The target is the cnidarian protein MIX23: MSCEDFGEFKEALKVLRLIDDKIIYQLNKSIPTDSFAREINAEHKCRELYNELLAGYKTRDQAIKKCITLVSENTKQLRETNDKRPDDFQVMKDLRKEQTKLRLMQSELSVEEIIQQRTVKAFNERCWKYFKPPQ

The starting nanobody, numbered sequentially along its chain, was: EVQLLESGGGEVQPGGSLRLSCAASGFTVGDAAMSWYRQAPGKQREWVSVIIINGLTLYAESVKGRFTISRDNAKNTLYLQMSSLRAEDTAVYYCAKISSEPAILSIYWGQGTLVTVKP

Predicted structure:
């Protein structure tokens, strides 16, 4: 999916966001609460899940923000063209489409922040005594 | 110049197995989230499975336990091992690259390979 097609942008995000559901499931299933012998396995599992979380977030965050930058710049250019040619209905139509796409992508960035906060909270609650993430 | 070429489709009896392959060029499969989708006749394309950069795998509920996604970085190839096939698994299967490049979120599609499960 490219930044030009919001439908493909959303589909790519949907698939990549399934990773967070799996991380939460694995935290609930695999991190022990009671066995000393399991603490060594818990540290390893927590480190593994942290690395999965970092890789997924880096990819999504960079891609969403880059798309917003590109669409915002295209919107700015269309606005300037519309100001110079206010009677060009095609430019006005393109501007409205691009503005809608920008708003939808900004909404997806807000959703992304909520998803990441949920997962990080669950990670810290389950892993705090087994693994300390680097700052 | 990303190219994805699926192969391994064909006809199979219910309960049978197939392995689909997706030969990739223009990028390294280990550096991207790689996915399988399928499209049955008259239906919308649906997600089947993904393997992400760190090797984590996820599956649609309808195929979980029956399909296994994997990759071979030396051959630059993505695989889908399908077993316990059912009539509802009949579809064109597509390999997809979900961008791992930090600049642009995108999906690159292969041309597809047909899997037919005979009733």
């Amino acid at each position: 999916m490219s930044c030009e097609d919001f439908g493909e942008f959303k589909e790519a995000l949907k698939v990549l966001r399934l990773i967070d559901d799996k991380i939460i499931y694995q935290l609930n299933k695999s991190i022990p609460t009671d066995s000393f012998a399991r603490e060594i396995n818990a540290e390893h599992k927590c480190r593994e899940l942290y690395n999965e979380l970092l890789a997924g977030y880096k990819t999504r965050d960079q891609a969403i923000k880059k798309c917003i930058t590109l669409v915002s710049e295209n919107t700015k250019q269309l606005r300037e063209t519309n100001d110079k040619r206010p009677d060009d209905f095609q430019v006005m139509k393109d501007l409205r489409k691009e503005q809608t796409k920008l708003r939808l992508m900004q909404s997806e960035l807000s959703v992304e922040e909520i998803i990441q906060q949920r997962t990080v909270k669950a990670f810290n609650e389950r892993c705090w005594k087994y693994f300390k993430p680097p700052q | 110049e990303v190219q994805l070429l699926e192969s391994g489709g064909g006809e199979v009896q219910p309960g049978g197995s197939l392995r689909l392959s997706c030969a990739a060029s223009g990028f390294t499969v280990g550096d991207a989230a790689m996915s399988w989708y399928r499209q049955a006749p008259g239906k919308q394309r649906e997600w089947v499975s993904v393997i992400i950069i760190n090797g984590l795998t996820l599956y649609a509920e309808s195929v979980k336990g029956r399909f296994t996604i994997s990759r071979d970085n030396a051959k630059n190839t993505l695989y889908l091992q399908m077993s316990s096939l059912r009539a509802e698994d009949t579809a064109v299967y597509y390999c997809a690259k979900i961008s791992s490049e930090p600049a642009i979120l995108s999906i690159y599609w292969g041309q597809g390979t047909l899997v037919t499960v005979k009733p």

All structures and outcomes here are computed predictions, and none has been measured experimentally.

## Variant 1: I52F

In the binder's CDR2, I52F replaced an isoleucine that rested against target Ile19. The variant was predicted to behave as an improved binder and became the running best. Phe52 lay against target Leu16 instead, suggesting that the larger ring reached further across this hydrophobic patch. Elsewhere, binder Trp109 gained a hydrogen bond to target Glu8, while the backbone of binder Thr57 lost one to target Lys22.

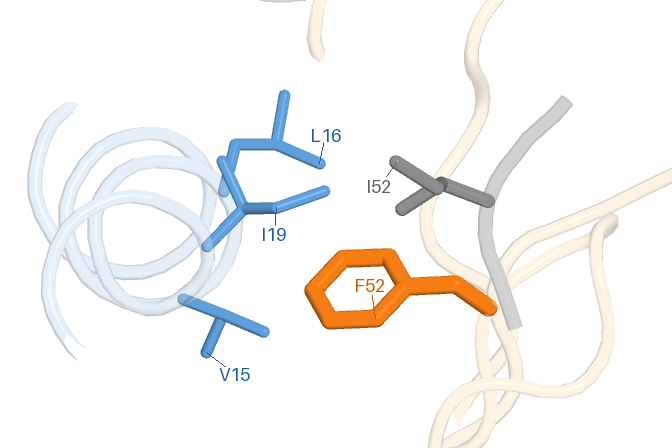
I52F near target Val15, Leu16 and Ile19, with the old side chain gray, the new one orange and target residues blue. In every panel, a dashed line is a polar contact in that particular model; some don't hold up in repeat predictions, and the text doesn't count them.

## Variant 2: S106T

S106T added a methyl group to a CDR3 serine that touched target Ser2. The sequence was predicted to bind about as tightly as the running best, so serine stayed. Thr106 only grazed target Glu8, and the position probably contributed little.

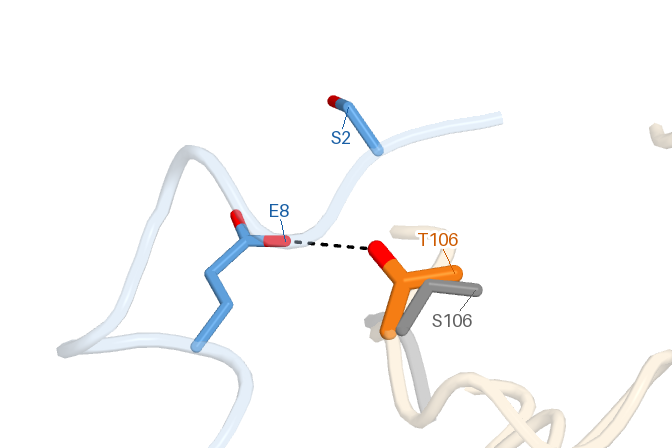
S106T with target Ser2 and Glu8.

## Variant 3: I107Y

I107Y put an aromatic ring where a CDR3 isoleucine sat against target Glu11 and Ala12. Under this substitution, predicted affinity went down sharply, and isoleucine was retained. The variant could not be placed reliably, though a tyrosine may have fitted poorly so close to the target helix.

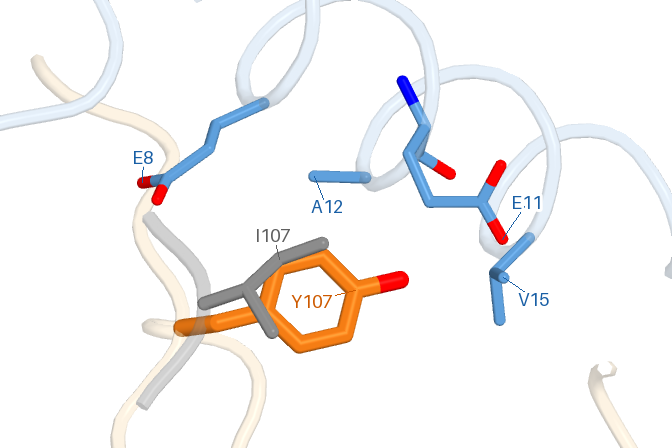
I107Y with target Glu8, Glu11, Ala12 and Val15.

## Variant 4: F52V

F52V exchanged the binder ring touching target Leu16 for a small branched side chain. With the running best as reference, computed affinity decreased, and Phe52 stayed. No dependable pose emerged, but valine was presumably too short to cover the same surface.

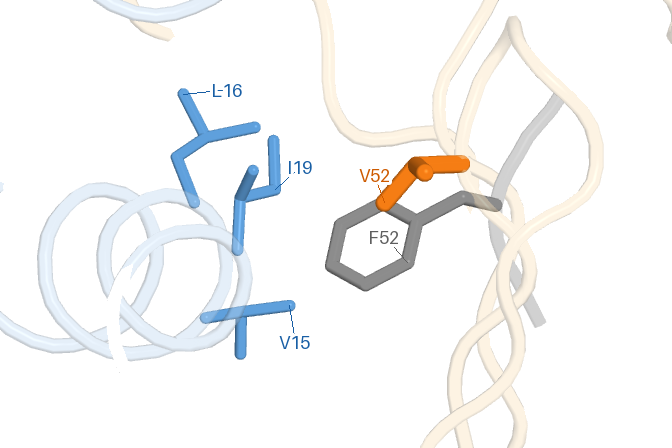
F52V with target Val15, Leu16 and Ile19.

## Variant 5: T57E

T57E introduced a negative charge at a CDR2 position that had no persistent target contact in the running best. Predicted affinity stayed roughly level, and the substitution was not kept. Glu57 also found no lasting partner, consistent with a side chain pointing away from the target.

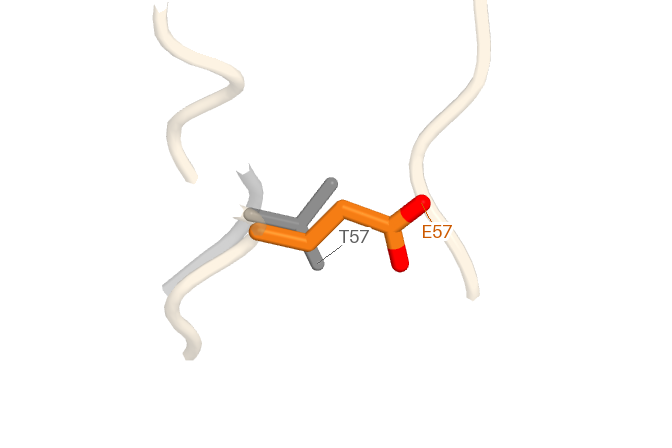
T57E, with no target residue near enough to draw.

## Variant 6: T57S

T57S trimmed a methyl group from the same unengaged threonine. It had no appreciable effect on modelled binding, so Thr57 remained. Ser57 likewise made no sustained contact, and a new contact between binder Ile107 and target Glu8 brought no evident benefit.

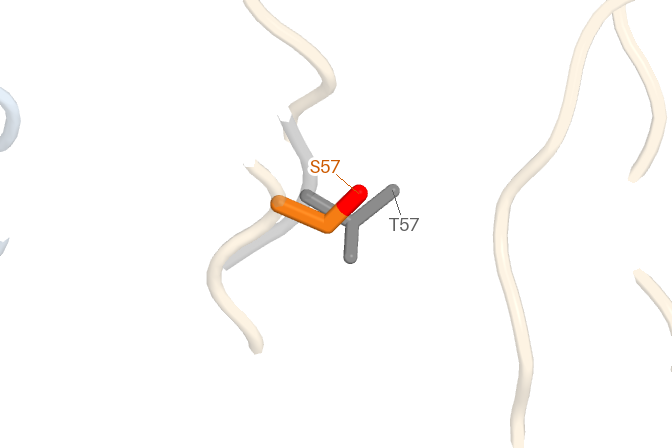
T57S, with no target residue close enough to show.

## Variant 7: I98P

In CDR3, I98P replaced an isoleucine nestled among target Ala12, Val15 and Leu16. The variant behaved as a severely compromised binder in the prediction and was dropped. Its pose was uncertain, but proline probably sacrificed hydrophobic packing and may also have distorted the base of the loop.

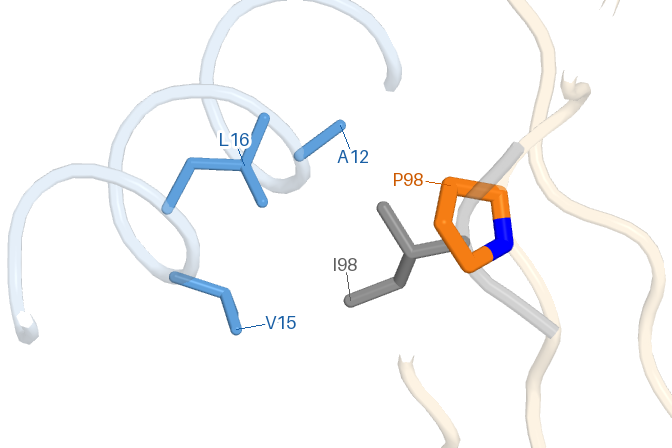
I98P laid onto the earlier design's pose, with target Ala12, Val15 and Leu16.

## Variant 8: L105V

L105V shortened a CDR3 leucine that contacted target Phe9, Ala12, Leu13, Leu16 and Ala63, and whose backbone hydrogen-bonded to target Ser2. The sequence was predicted to bind more loosely, so leucine stayed. Val105 kept only the Ala63 contact, suggesting that this hydrophobic pocket needed leucine's reach.

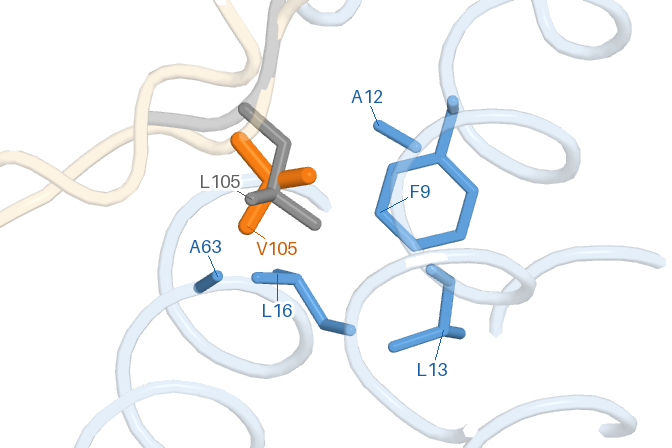
L105V with target Phe9, Ala12, Leu13, Leu16 and Ala63.

## Variant 9: I107W

I107W placed the largest aromatic side chain where the binder's isoleucine met target Glu11 and Ala12. Modelled affinity went down, and the running best stood. There was no trustworthy pose to inspect. Since tryptophan cost less than the smaller tyrosine, shape or polarity probably mattered as well as bulk.

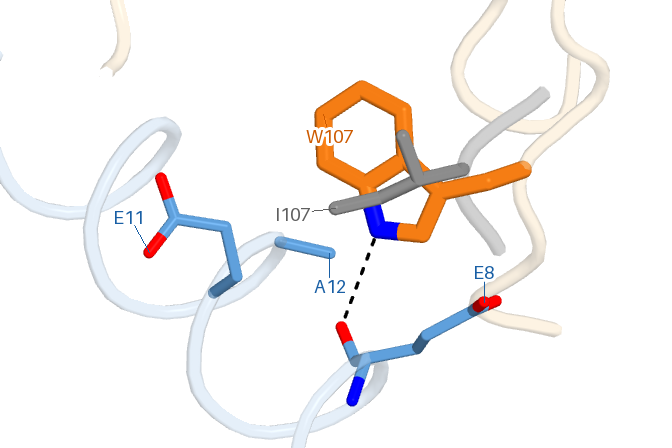
I107W with target Glu8, Glu11 and Ala12.

## Variant 10: F52R and S106T

F52R replaced the binder ring on target Leu16, while S106T altered the serine beside target Ser2. Predicted affinity decreased greatly against the running best, and neither was kept. The complex could not be modelled with confidence. As S106T alone had been neutral, the likelier cause was arginine's charge on a hydrophobic patch.

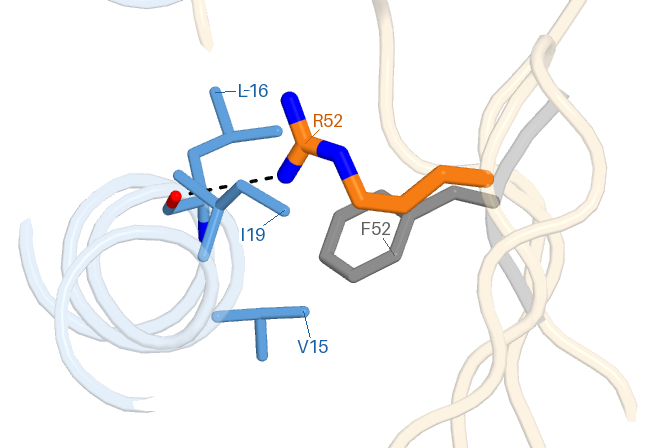
F52R with target Val15, Leu16 and Ile19.

## Variant 11: T57E and I107Y

This variant combined T57E, at the threonine lacking a stable partner, with I107Y, at the isoleucine against target Glu11 and Ala12. Computed affinity fell steeply, and the pair was discarded. The binding geometry was unresolved, but the single substitutions pointed to tyrosine as the cause.

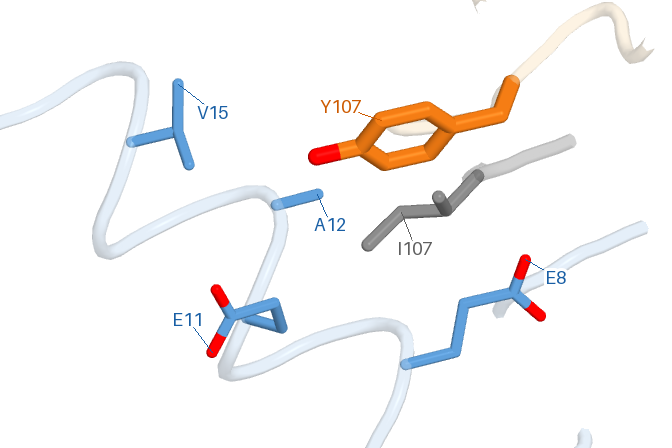
I107Y with target Glu8, Glu11, Ala12 and Val15.

## Variant 12: L56T

In CDR2, L56T replaced a leucine lying across target Ile19 and Lys22. It improved predicted binding and joined I52F in the running best. Thr56 touched the same two residues, so the contacts did not explain the gain. A smaller, more polar side chain may have suited this partly charged surface.

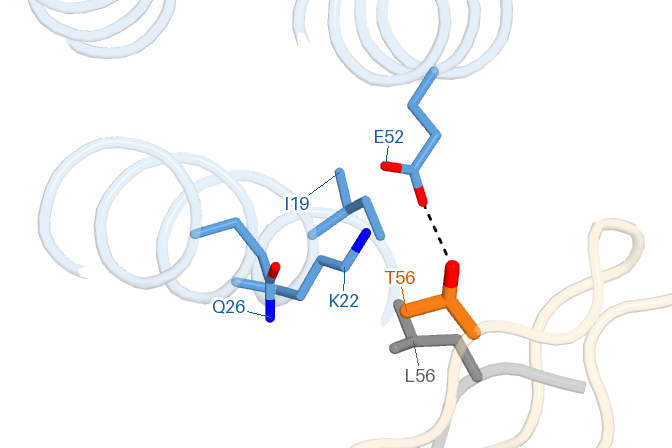
L56T with target Ile19, Lys22, Gln26 and Glu52.

## Variant 13: I107N

I107N made a polar residue of binder Ile107, which now contacted target Glu8, Glu11 and Ala12 and formed a backbone hydrogen bond to Glu8. The variant was modelled as a badly compromised binder and was set aside, with no reliable pose. Asparagine is not far from isoleucine in size, so lost hydrophobic character was a plausible cause.

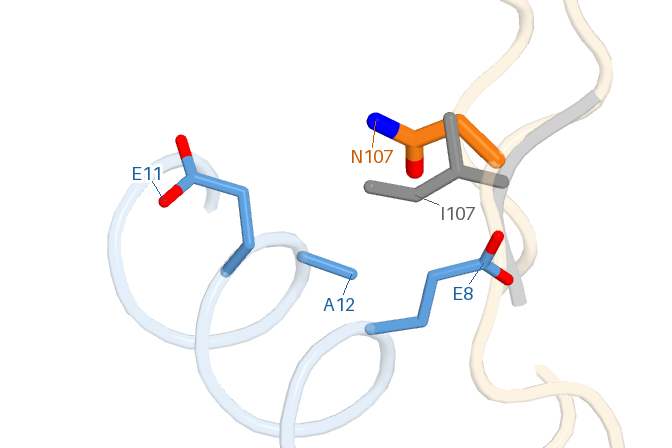
I107N laid onto the earlier design's pose, with target Glu8, Glu11 and Ala12.

## Variant 14: N54S

N54S shortened a CDR2 asparagine that hydrogen-bonded to target Glu52. The sequence was predicted to bind more tightly and became the running best. Ser54 preserved that bond, and the backbone of binder Thr57 regained its hydrogen bond to target Lys22. The shorter donor may have let the loop settle more favorably.

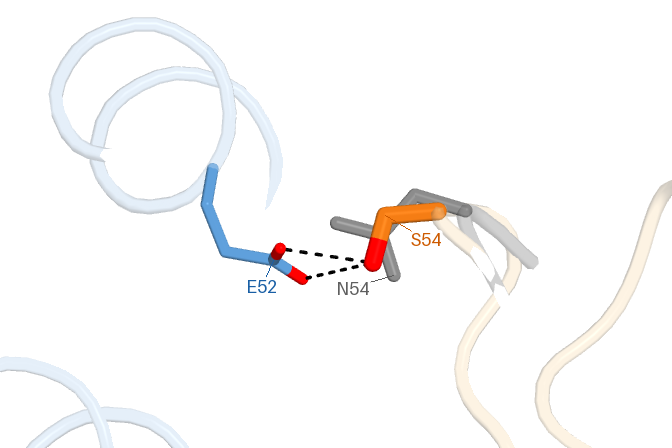
N54S with target Glu52.

## Variant 15: L58T and P102G

L58T changed a CDR2 leucine touching target Leu18 and Lys22, and P102G removed a CDR3 proline with no lasting target contact. Under the pair, predicted affinity went up, and both were carried forward.

Thr58 retained only the Leu18 contact, while Gly102 brushed target Lys66. Binder Phe52 also picked up target Leu18, and binder Ala103 came to rest on target Gln62 and Lys66. Glycine may have freed CDR3 to approach that helix, but neither substitution was tried alone, so the credit could not be assigned.

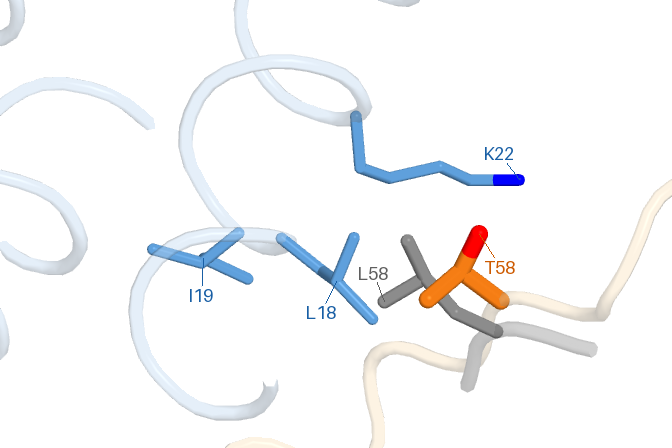
L58T with target Leu18, Ile19 and Lys22.

## Variant 16: S54K and I104V

S54K replaced the serine bonded to target Glu52, and I104V shortened a CDR3 isoleucine lying against target Lys66. Relative to the running best, computed affinity decreased, and neither was adopted. Lys54 lost the hydrogen bond and only skimmed target Asn51 and Glu52, despite its complementary charge. Val104 made glancing contacts with target Met1, Ser2 and Lys66. Either change could have been responsible.

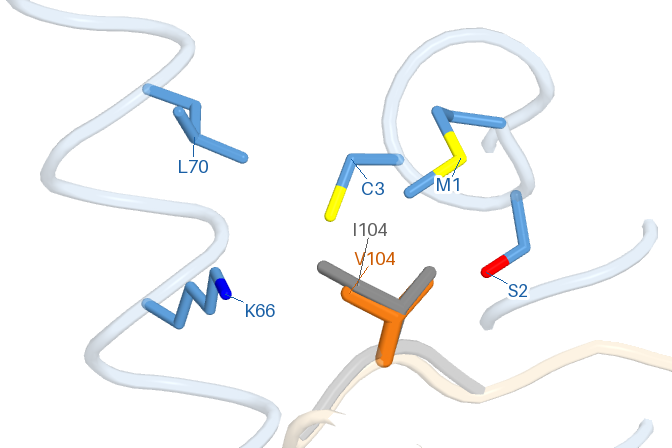
I104V with target Met1, Ser2, Cys3, Lys66 and Leu70.

## The final design

The best design overall was variant 15, carrying I52F, N54S, L56T, L58T and P102G. It was predicted to bind far better than the start, and its interface was modelled with confidence.

Its sequence was: EVQLLESGGGEVQPGGSLRLSCAASGFTVGDAAMSWYRQAPGKQREWVSVIFISGTTTYAESVKGRFTISRDNAKNTLYLQMSSLRAEDTAVYYCAKISSEGAILSIYWGQGTLVTVKP

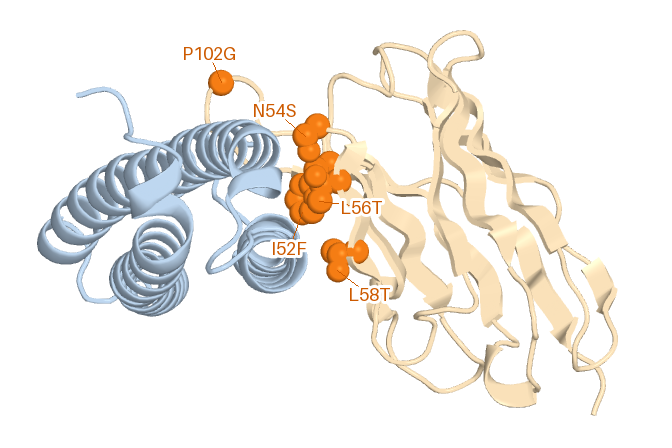
The final complex, with the target pale blue, the binder pale orange and side chains that differ from the start as orange spheres.

## What MIX23 wants from a binder

The predictions favored hydrophobic coverage of the target's helical face from Phe9 to Ile19. On the binder, that meant an aromatic ring at 52, isoleucines at 98 and 107, and a leucine at 105 long enough to fill its pocket. Binder Trp47 and Val50 added packing around target Val15, and binder Tyr37 hydrogen-bonded to target Glu11, although these three were never varied.

Toward target Lys22 and Glu52, the models preferred small polar residues: binder Ser54 and Thr56 both hydrogen-bonded to Glu52 in the final complex. Binder Thr58 and Gly102 were supported only as a pair, while positions 57 and 106 tolerated the single substitutions tried.

The predictions argued against valine at binder positions 52 or 105, proline at 98, and aromatic residues or asparagine at 107. Arginine at 52 was probably harmful too, and lysine at 54 was disfavored in combination with valine at 104.